Biochemist: How does an antibody grip a surface where carboxylates sit among greasy side chains? Covering the greasy ones risks stripping water from the charges.

Structural biologist: That is the problem posed by this site on a DUF2750 domain-containing protein from Ferrimonas. All the structures and binding outcomes we discuss are computed, not measured.

Biochemist: The target sequence is: MINMNTVSDTVKRFVDATFEGRGFWGLTKGDEWVICDSAQFENADVLPLWSSESAAREHCVEEWEEYEVAMIPLEDFFEIWLNELNQDGVLIGCDWQLSLDGEEIDAMELAKLYQA

The starting antibody Fv is: VH: QVQLVQSGGEVKKPGASVKVSCKASGYNSDFHRRSWVRQAPGQGLEWMGWIFPFLGFTNYEQKFQGRVTMTTDTSTGTAYMELRSLTSDDTAVYYCARVVPRKRKYPGSYTLGVWGQGTTVTVSS VL: DIQLTQSPDSLAVSLGERATINCKSSQSLVDSASGKNRLAWYQQKPGQPPKLLIYWASTRASGVPDRFSGSGSGTDFTLTISSLQAEDVAVYYCQQYHNTLFTFGGGTKVDIK

Modelled complex:
Amino acid sequence: MINMNTVSDTVKRFVDATFEGRGFWGLTKGDEWVICDSAQFENADVLPLWSSESAAREHCVEEWEEYEVAMIPLEDFFEIWLNELNQDGVLIGCDWQLSLDGEEIDAMELAKLYQA
Amino acid sequence: QVQLVQSGGEVKKPGASVKVSCKASGYNSDFHRRSWVRQAPGQGLEWMGWIFPFLGFTNYEQKFQGRVTMTTDTSTGTAYMELRSLTSDDTAVYYCARVVPRKRKYPGSYTLGVWGQGTTVTVSS
Amino acid sequence: DIQLTQSPDSLAVSLGERATINCKSSQSLVDSASGKNRLAWYQQKPGQPPKLLIYWASTRASGVPDRFSGSGSGTDFTLTISSLQAEDVAVYYCQQYHNTLFTFGGGTKVDIK
């Protein structure tokens, strides 16, 4: 059971903004999405996602310069992405700033926050 | 074992409304869009819209905007499609269908892979 | 709004012969990121709901016989039944899922000659 009182303000705002915008924004090149190493867990991957197109576009610099911003609609996330991310143990990075130090959350735990 | 079972056929007069049900079983229906597609006698398939039960989001084809309402009862896994102000042009078989995801690697790659048996709605005076 | 035009409207083919059905889209169905065409084909027999045959223009759905094949790219697509069987008598529909709206073609009825 998720305790909303222990979820960070950053994750709460991310959930609210993506619900209102009906999607997540990420970085893609062809069919390749940006994946980062987890700061919290050895050998875990993170899919960094943003709650706005402009926030994601700020990250199309340096090694990610050739990536494009693409939206994952919420319905696609729940229908397709969630199961695959969970099977692969991929965490979600929530509205990371350019420092790339930011919140990471389990994909299933993130999904539960949309039912609150 | 994944099934969509629809309510029985109905006969309606012009100006009335019809509400067709579509009960899902064999999967967690909250996380999967339910589409509605109709087919007039001797005619092709016409997509009407979808509902995403988990969040209550809907998307209606422009032709039906204002006349159609799609809802769900997530406790029973049942989706409903209500069509108002019926005319004889609305005489059709109404299908519900589940959106079936293909692969995340190809975003937006989804199809209508599971269909209900259809519900015949006849509008006559 | 994407329009799909199928041809012919109906087709009579002898058992064991090739049936060819065309679908033309008003806009390209190519997803620029993946290069995949977001077009599906459905088979509908009398009194039954449609059944998915082909997706991504050319990928057969599970359980669909090898005699069914899809081809084409961009705006022009083809469904081919290489050796028509009695159970293939049906109406065939193309369908696009390139944007948030689903659009069906008008259908092509296939009968035995």

Structural biologist: Numbering runs sequentially along each chain, without an antibody scheme. HC and LC mark the heavy and light chains, and residues without either label are the target's.

Biochemist: The first round is HC Phe52→Lys, in CDR-H2. Is that bad news for binding?

Structural biologist: Yes, predicted binding suffers. The ring rests against Glu75 and Phe78, and with lysine no reliable binding pose emerges. Despite the nearby acids, a flexible charged chain is probably a poor substitute for a flat nonpolar face.

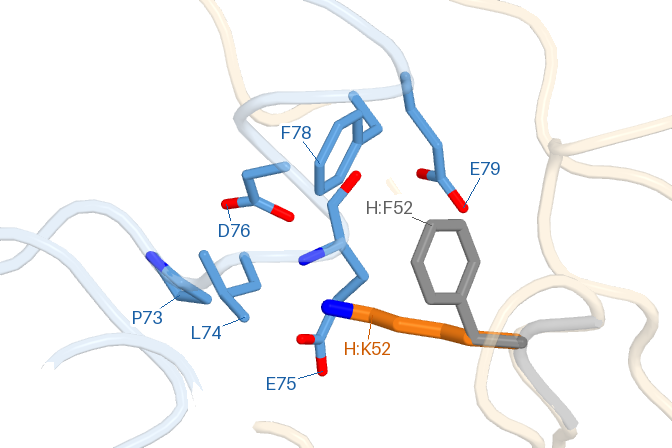
HC Phe52→Lys laid onto the earlier pose near Glu75 and Phe78, with the old side chain gray, the new one orange and target residues blue. Dashes in these pictures mark polar contacts in a single prediction; the text goes by what most predictions agree on, which may be fewer bonds.

Biochemist: Is the HC Gly108→Pro/LC Thr100→Arg version a better binder than our starting design?

Structural biologist: Yes, it is predicted to be better and becomes the current lead. In CDR-L3, LC Thr100 makes no lasting contact, whereas arginine lies against Pro73 and forms a salt bridge with Glu75. In CDR-H3, HC Gly108 grazes Asp76, and proline also brushes Ile80. Elsewhere, HC Lys105 pairs with Glu32 and HC Tyr106 meets Trp33. Charge pairing and a stiffer loop could both help, but their effects cannot be separated.

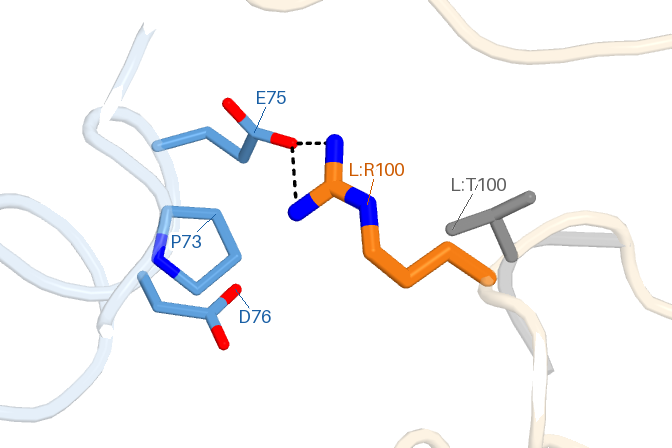
LC Thr100→Arg beside Pro73, Glu75 and Asp76.

Biochemist: Suppose the current lead acquires HC Phe54→Tyr/Phe57→Ser. Which way would binding move?

Structural biologist: Sharply downward, by prediction. In CDR-H2, HC Phe54 contacts Phe78 and Gln115, while HC Phe57 covers Phe19, Arg22 and Leu74. The variant has no dependable pose. Burying a hydroxyl or losing a ring could each be costly.

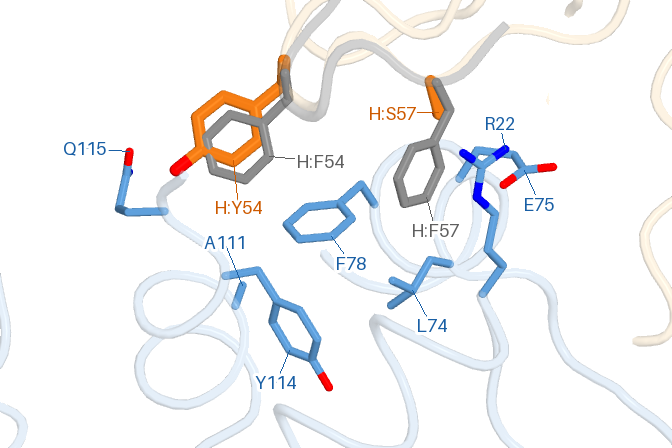
HC Phe54→Tyr/Phe57→Ser laid onto the earlier pose near Arg22, Leu74, Phe78 and Gln115.

Biochemist: After HC Val99→Leu, in CDR-H3, does binding go down?

Structural biologist: No, computed binding goes up, and we keep the mutation. Both residues touch Glu79, but the neighbors shift. HC Phe52 gains Glu79, HC Phe54 gains Ala111 and HC Leu55 gains Phe78, while contacts including the salt bridge from HC Lys105 to Glu32 disappear. The longer side chain may seat the interface more snugly.

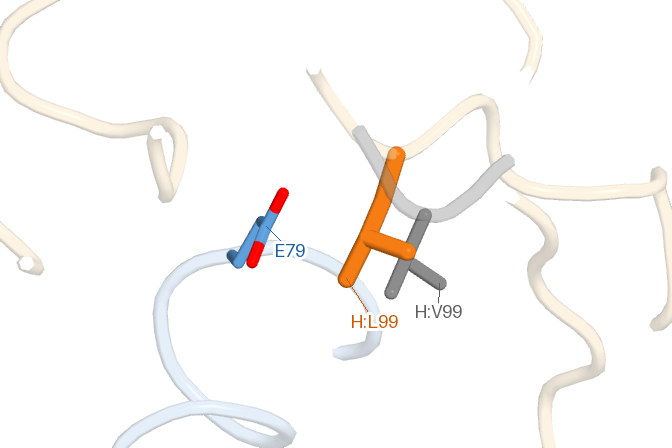
HC Val99→Leu next to Glu79.

Biochemist: Does LC Ala33→Ile, in CDR-L1, spell trouble?

Structural biologist: No, the prediction is about neutral, so the current lead stands. Both residues touch Thr28 and share a backbone-to-backbone hydrogen bond with Gly30. Isoleucine also reaches Glu68 and Ala70, but that extra contact apparently adds little.

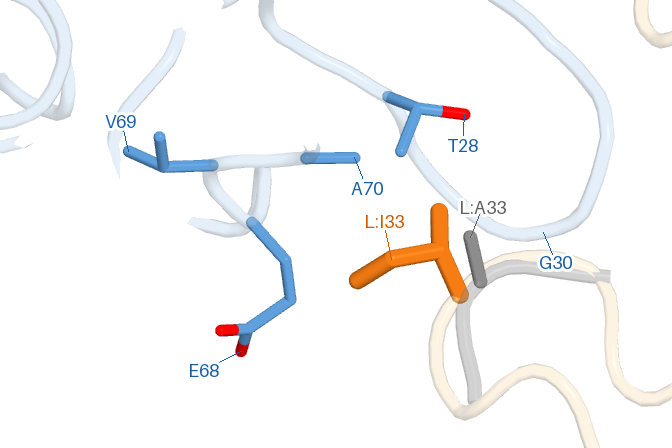
LC Ala33→Ile among Thr28, Gly30, Glu68 and Ala70.

Biochemist: Would HC Arg33→Pro, in CDR-H1, make a better binder than the current lead?

Structural biologist: No, a far poorer one is predicted. The arginine lies along Glu75 and Glu79, forms salt bridges with Asp76 and Glu79, and makes a backbone hydrogen bond to Glu79. Proline has neither the charge nor a backbone NH, which may explain why no convincing pose is found.

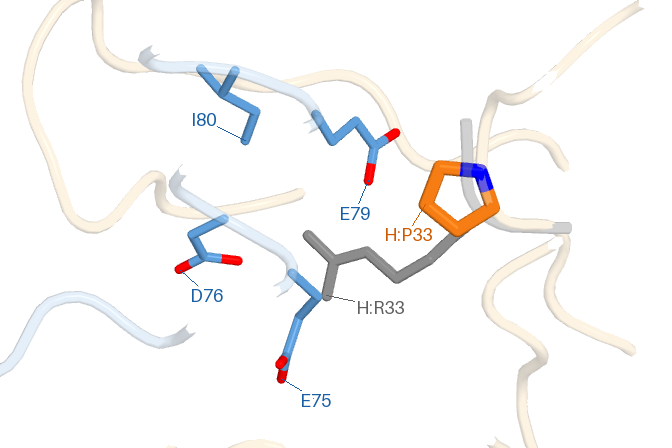
HC Arg33→Pro laid onto the earlier pose near Glu75, Asp76 and Glu79.

Biochemist: If we add HC Leu55→Ile/Pro108→Ile, where does binding head?

Structural biologist: Downward, the predictions say. HC Leu55 touches Leu74, Glu75 and Phe78; isoleucine keeps Leu74 but trades the others for Phe19 and Tyr114. At HC position 108, isoleucine keeps Ile80 and exchanges Trp81 for Asp76. HC Tyr110 gains a hydrogen bond to Glu79, but HC Arg33 loses its salt bridge with Asp76. Shape seems to matter as well as greasiness, though either mutation could be responsible.

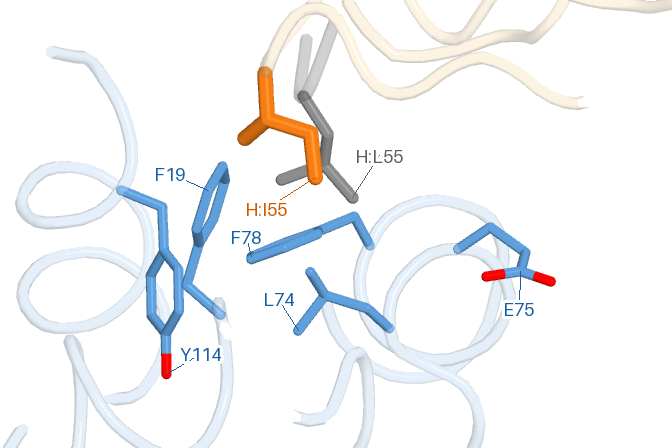
HC Leu55→Ile near Phe19, Leu74, Phe78 and Tyr114.

Biochemist: Does binding fall with HC Phe54→Gln?

Structural biologist: Yes, predicted binding falls steeply. The ring nestles among Phe78, Ala111, Tyr114 and Gln115, and the glutamine variant cannot be placed reliably. This largely nonpolar patch seems to want a hydrophobic partner, which would also fit the earlier result involving tyrosine.

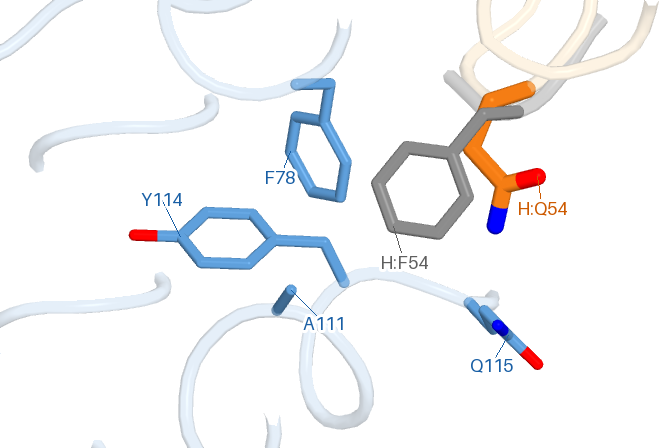
HC Phe54→Gln beside Phe78, Ala111, Tyr114 and Gln115.

Biochemist: Is HC Phe52→Leu/Phe57→His bad news?

Structural biologist: Yes, predicted binding suffers badly. HC Phe52 contacts Glu75, Phe78 and Glu79, and HC Phe57 contacts Phe19, Arg22 and Leu74; without them, the pose is uncertain. Leucine keeps the greasiness without the ring, and histidine offers a smaller, more polar ring. Full phenyl rings may fit best, but we cannot divide the blame.

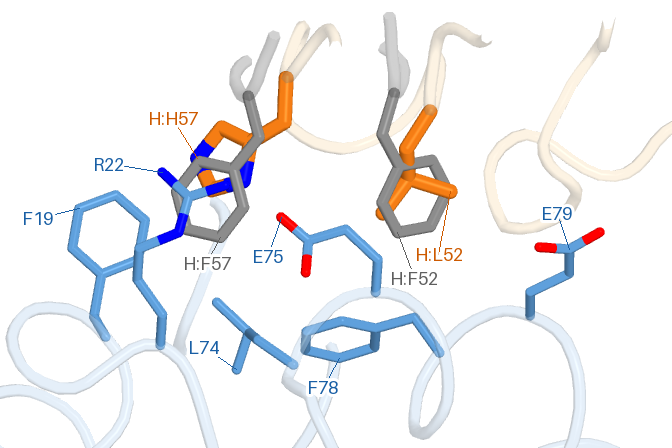
HC Phe52→Leu/Phe57→His near Phe19, Arg22, Leu74, Glu75 and Phe78.

Biochemist: Does HC Leu99→Val/Tyr110→Ala improve on the current lead?

Structural biologist: No, it is expected to bind far less well. HC Leu99 touches Glu79, while HC Tyr110, in CDR-H3, hydrogen-bonds to Asp76 and leans on it and Ile80. No trustworthy pose remains. Earlier designs dock with the valine, so I suspect the missing tyrosine, though that mutation is not tested alone.

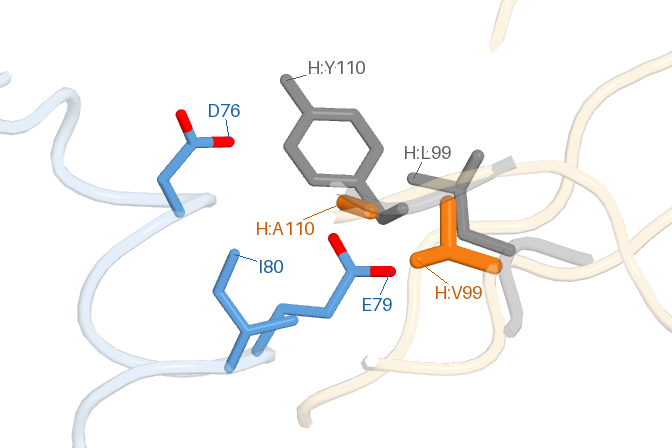
HC Leu99→Val/Tyr110→Ala beside Asp76, Glu79 and Ile80.

Biochemist: Imagine the current lead with LC Val30→Phe, in CDR-L1. Which direction does binding take?

Structural biologist: Upward in the prediction, and this becomes the current lead. Neither residue makes a persistent contact with the target, so the contacts do not explain the gain.

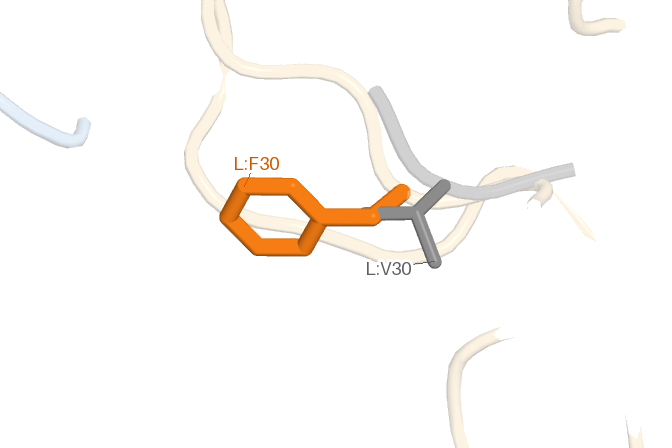
LC Val30→Phe, with no target residue close enough to be drawn.

Biochemist: After HC Arg33→Gln, does binding decline?

Structural biologist: Yes, the computed decline is large. Glutamine can form hydrogen bonds and keeps a backbone NH, but it cannot replace arginine's salt bridges with Asp76 and Glu79, and no clear pose results. Polarity alone appears insufficient.

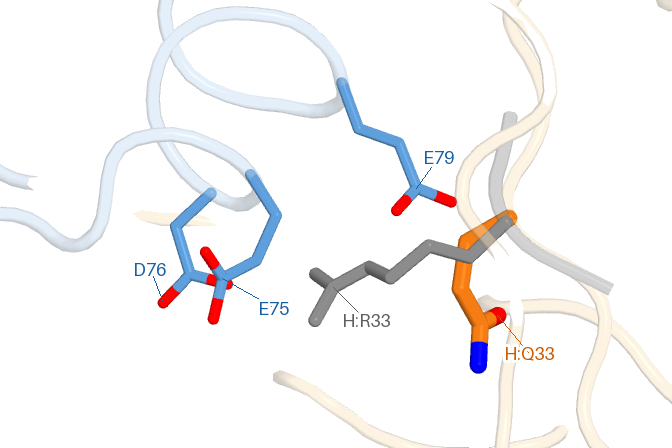
HC Arg33→Gln laid onto the earlier pose near Glu75, Asp76 and Glu79.

Biochemist: And is HC Arg33→Leu bad for binding?

Structural biologist: Yes, the predicted loss is large. Leucine still lies against Glu75 and Glu79 and retains the backbone hydrogen bond, but the salt bridges vanish, and nearby nonpolar contacts reshuffle. Taken with proline and glutamine, this points to the positive charge as what matters.

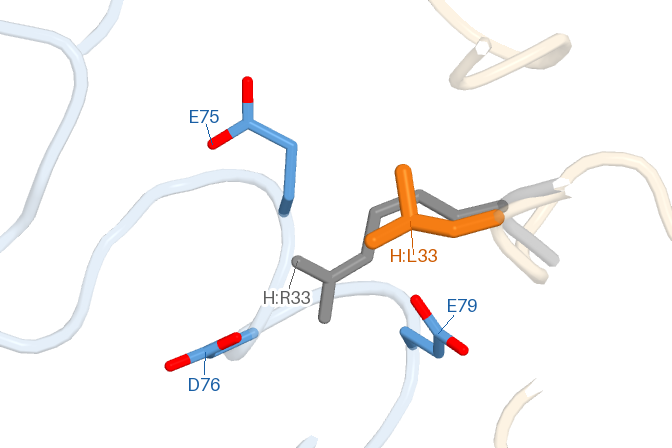
HC Arg33→Leu against Glu75, Asp76 and Glu79.

Biochemist: Is the HC Arg102→Gly/Pro107→Val version, with both mutations in CDR-H3, better than the current lead?

Structural biologist: Yes, it is predicted to bind better and takes over. HC position 102 has no stable target contact either way, and valine gives up the proline's contacts with Asp31 and Trp81. HC Arg104 leaves Glu84 for a salt bridge with Asp31, HC Lys105 meets Glu84, and HC Phe31 regains Phe78. HC Phe52 loses Glu79 and HC Pro108 loses Trp81. A more flexible loop may place its charges better, though neither mutation can be credited alone.

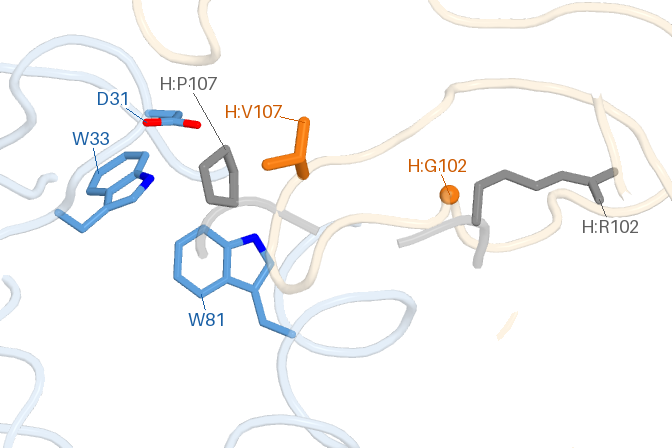
HC Arg102→Gly/Pro107→Val near Asp31, Trp33 and Trp81.

Biochemist: What direction would HC Arg33→Ile/Phe52→Gln send binding?

Structural biologist: Far downward, according to the prediction, and the antibody docks differently. HC Ile33 lies against Ile80 and Asn83 with a backbone hydrogen bond to Glu84, and arginine's salt bridges are gone. HC Gln52 touches Asn83 and hydrogen-bonds to the backbone of Phe78, whereas the ring rests on Glu75 and Phe78. These new contacts apparently cannot replace the old ones.

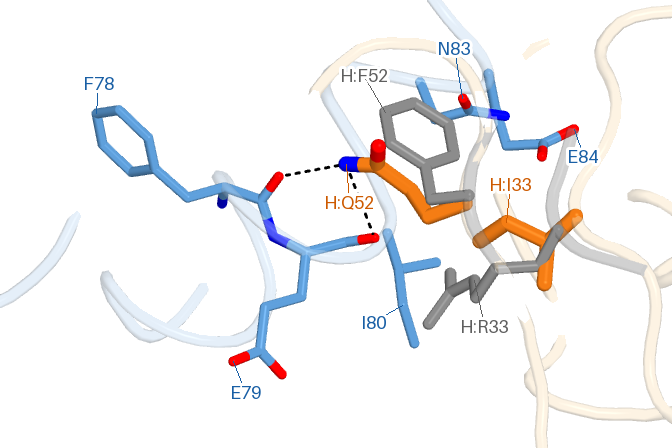
HC Arg33→Ile/Phe52→Gln near Phe78, Ile80, Asn83 and Glu84, with the old binder laid onto the new pose.

Biochemist: Which design comes out best overall?

Structural biologist: The one carrying HC Val99→Leu/Arg102→Gly/Pro107→Val/Gly108→Pro and LC Val30→Phe/Thr100→Arg. It is predicted to bind far better than the start, with a confidently modelled interface.

Its sequence is: VH: QVQLVQSGGEVKKPGASVKVSCKASGYNSDFHRRSWVRQAPGQGLEWMGWIFPFLGFTNYEQKFQGRVTMTTDTSTGTAYMELRSLTSDDTAVYYCARLVPGKRKYVPSYTLGVWGQGTTVTVSS VL: DIQLTQSPDSLAVSLGERATINCKSSQSLFDSASGKNRLAWYQQKPGQPPKLLIYWASTRASGVPDRFSGSGSGTDFTLTISSLQAEDVAVYYCQQYHNRLFTFGGGTKVDIK

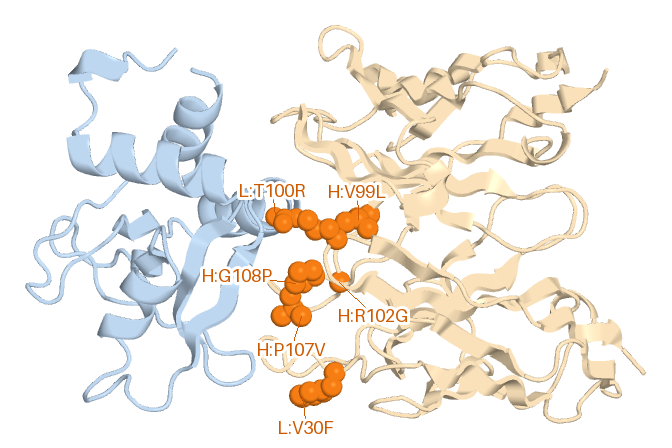
The whole final complex, with the target pale blue, the binder pale orange and side chains that differ from the start as orange spheres.

Biochemist: So what does this target want from a binder?

Structural biologist: The predictions favor positive charge against its acids and well-fitted hydrophobic groups beside them. HC Arg33 pairs with Asp76 and Glu79, and HC Phe52, Phe54, Leu55 and Phe57 cover the patch around Phe19, Leu74 and Phe78. Single mutations support HC Arg33, Phe52 and Phe54 most directly, and favor leucine over valine at HC position 99.

Around that core, the favored design pairs LC Arg100 with Glu75, HC Arg104 with Asp31 and HC Lys105 with Asp88, while HC Tyr106 and Tyr110 hydrogen-bond to Asp88 and Asp76. Their individual contributions are less certain.

The predictions argue against neutralizing HC position 33, making the CDR-H2 rings smaller or more polar, and assuming that extra contact alone means tighter binding.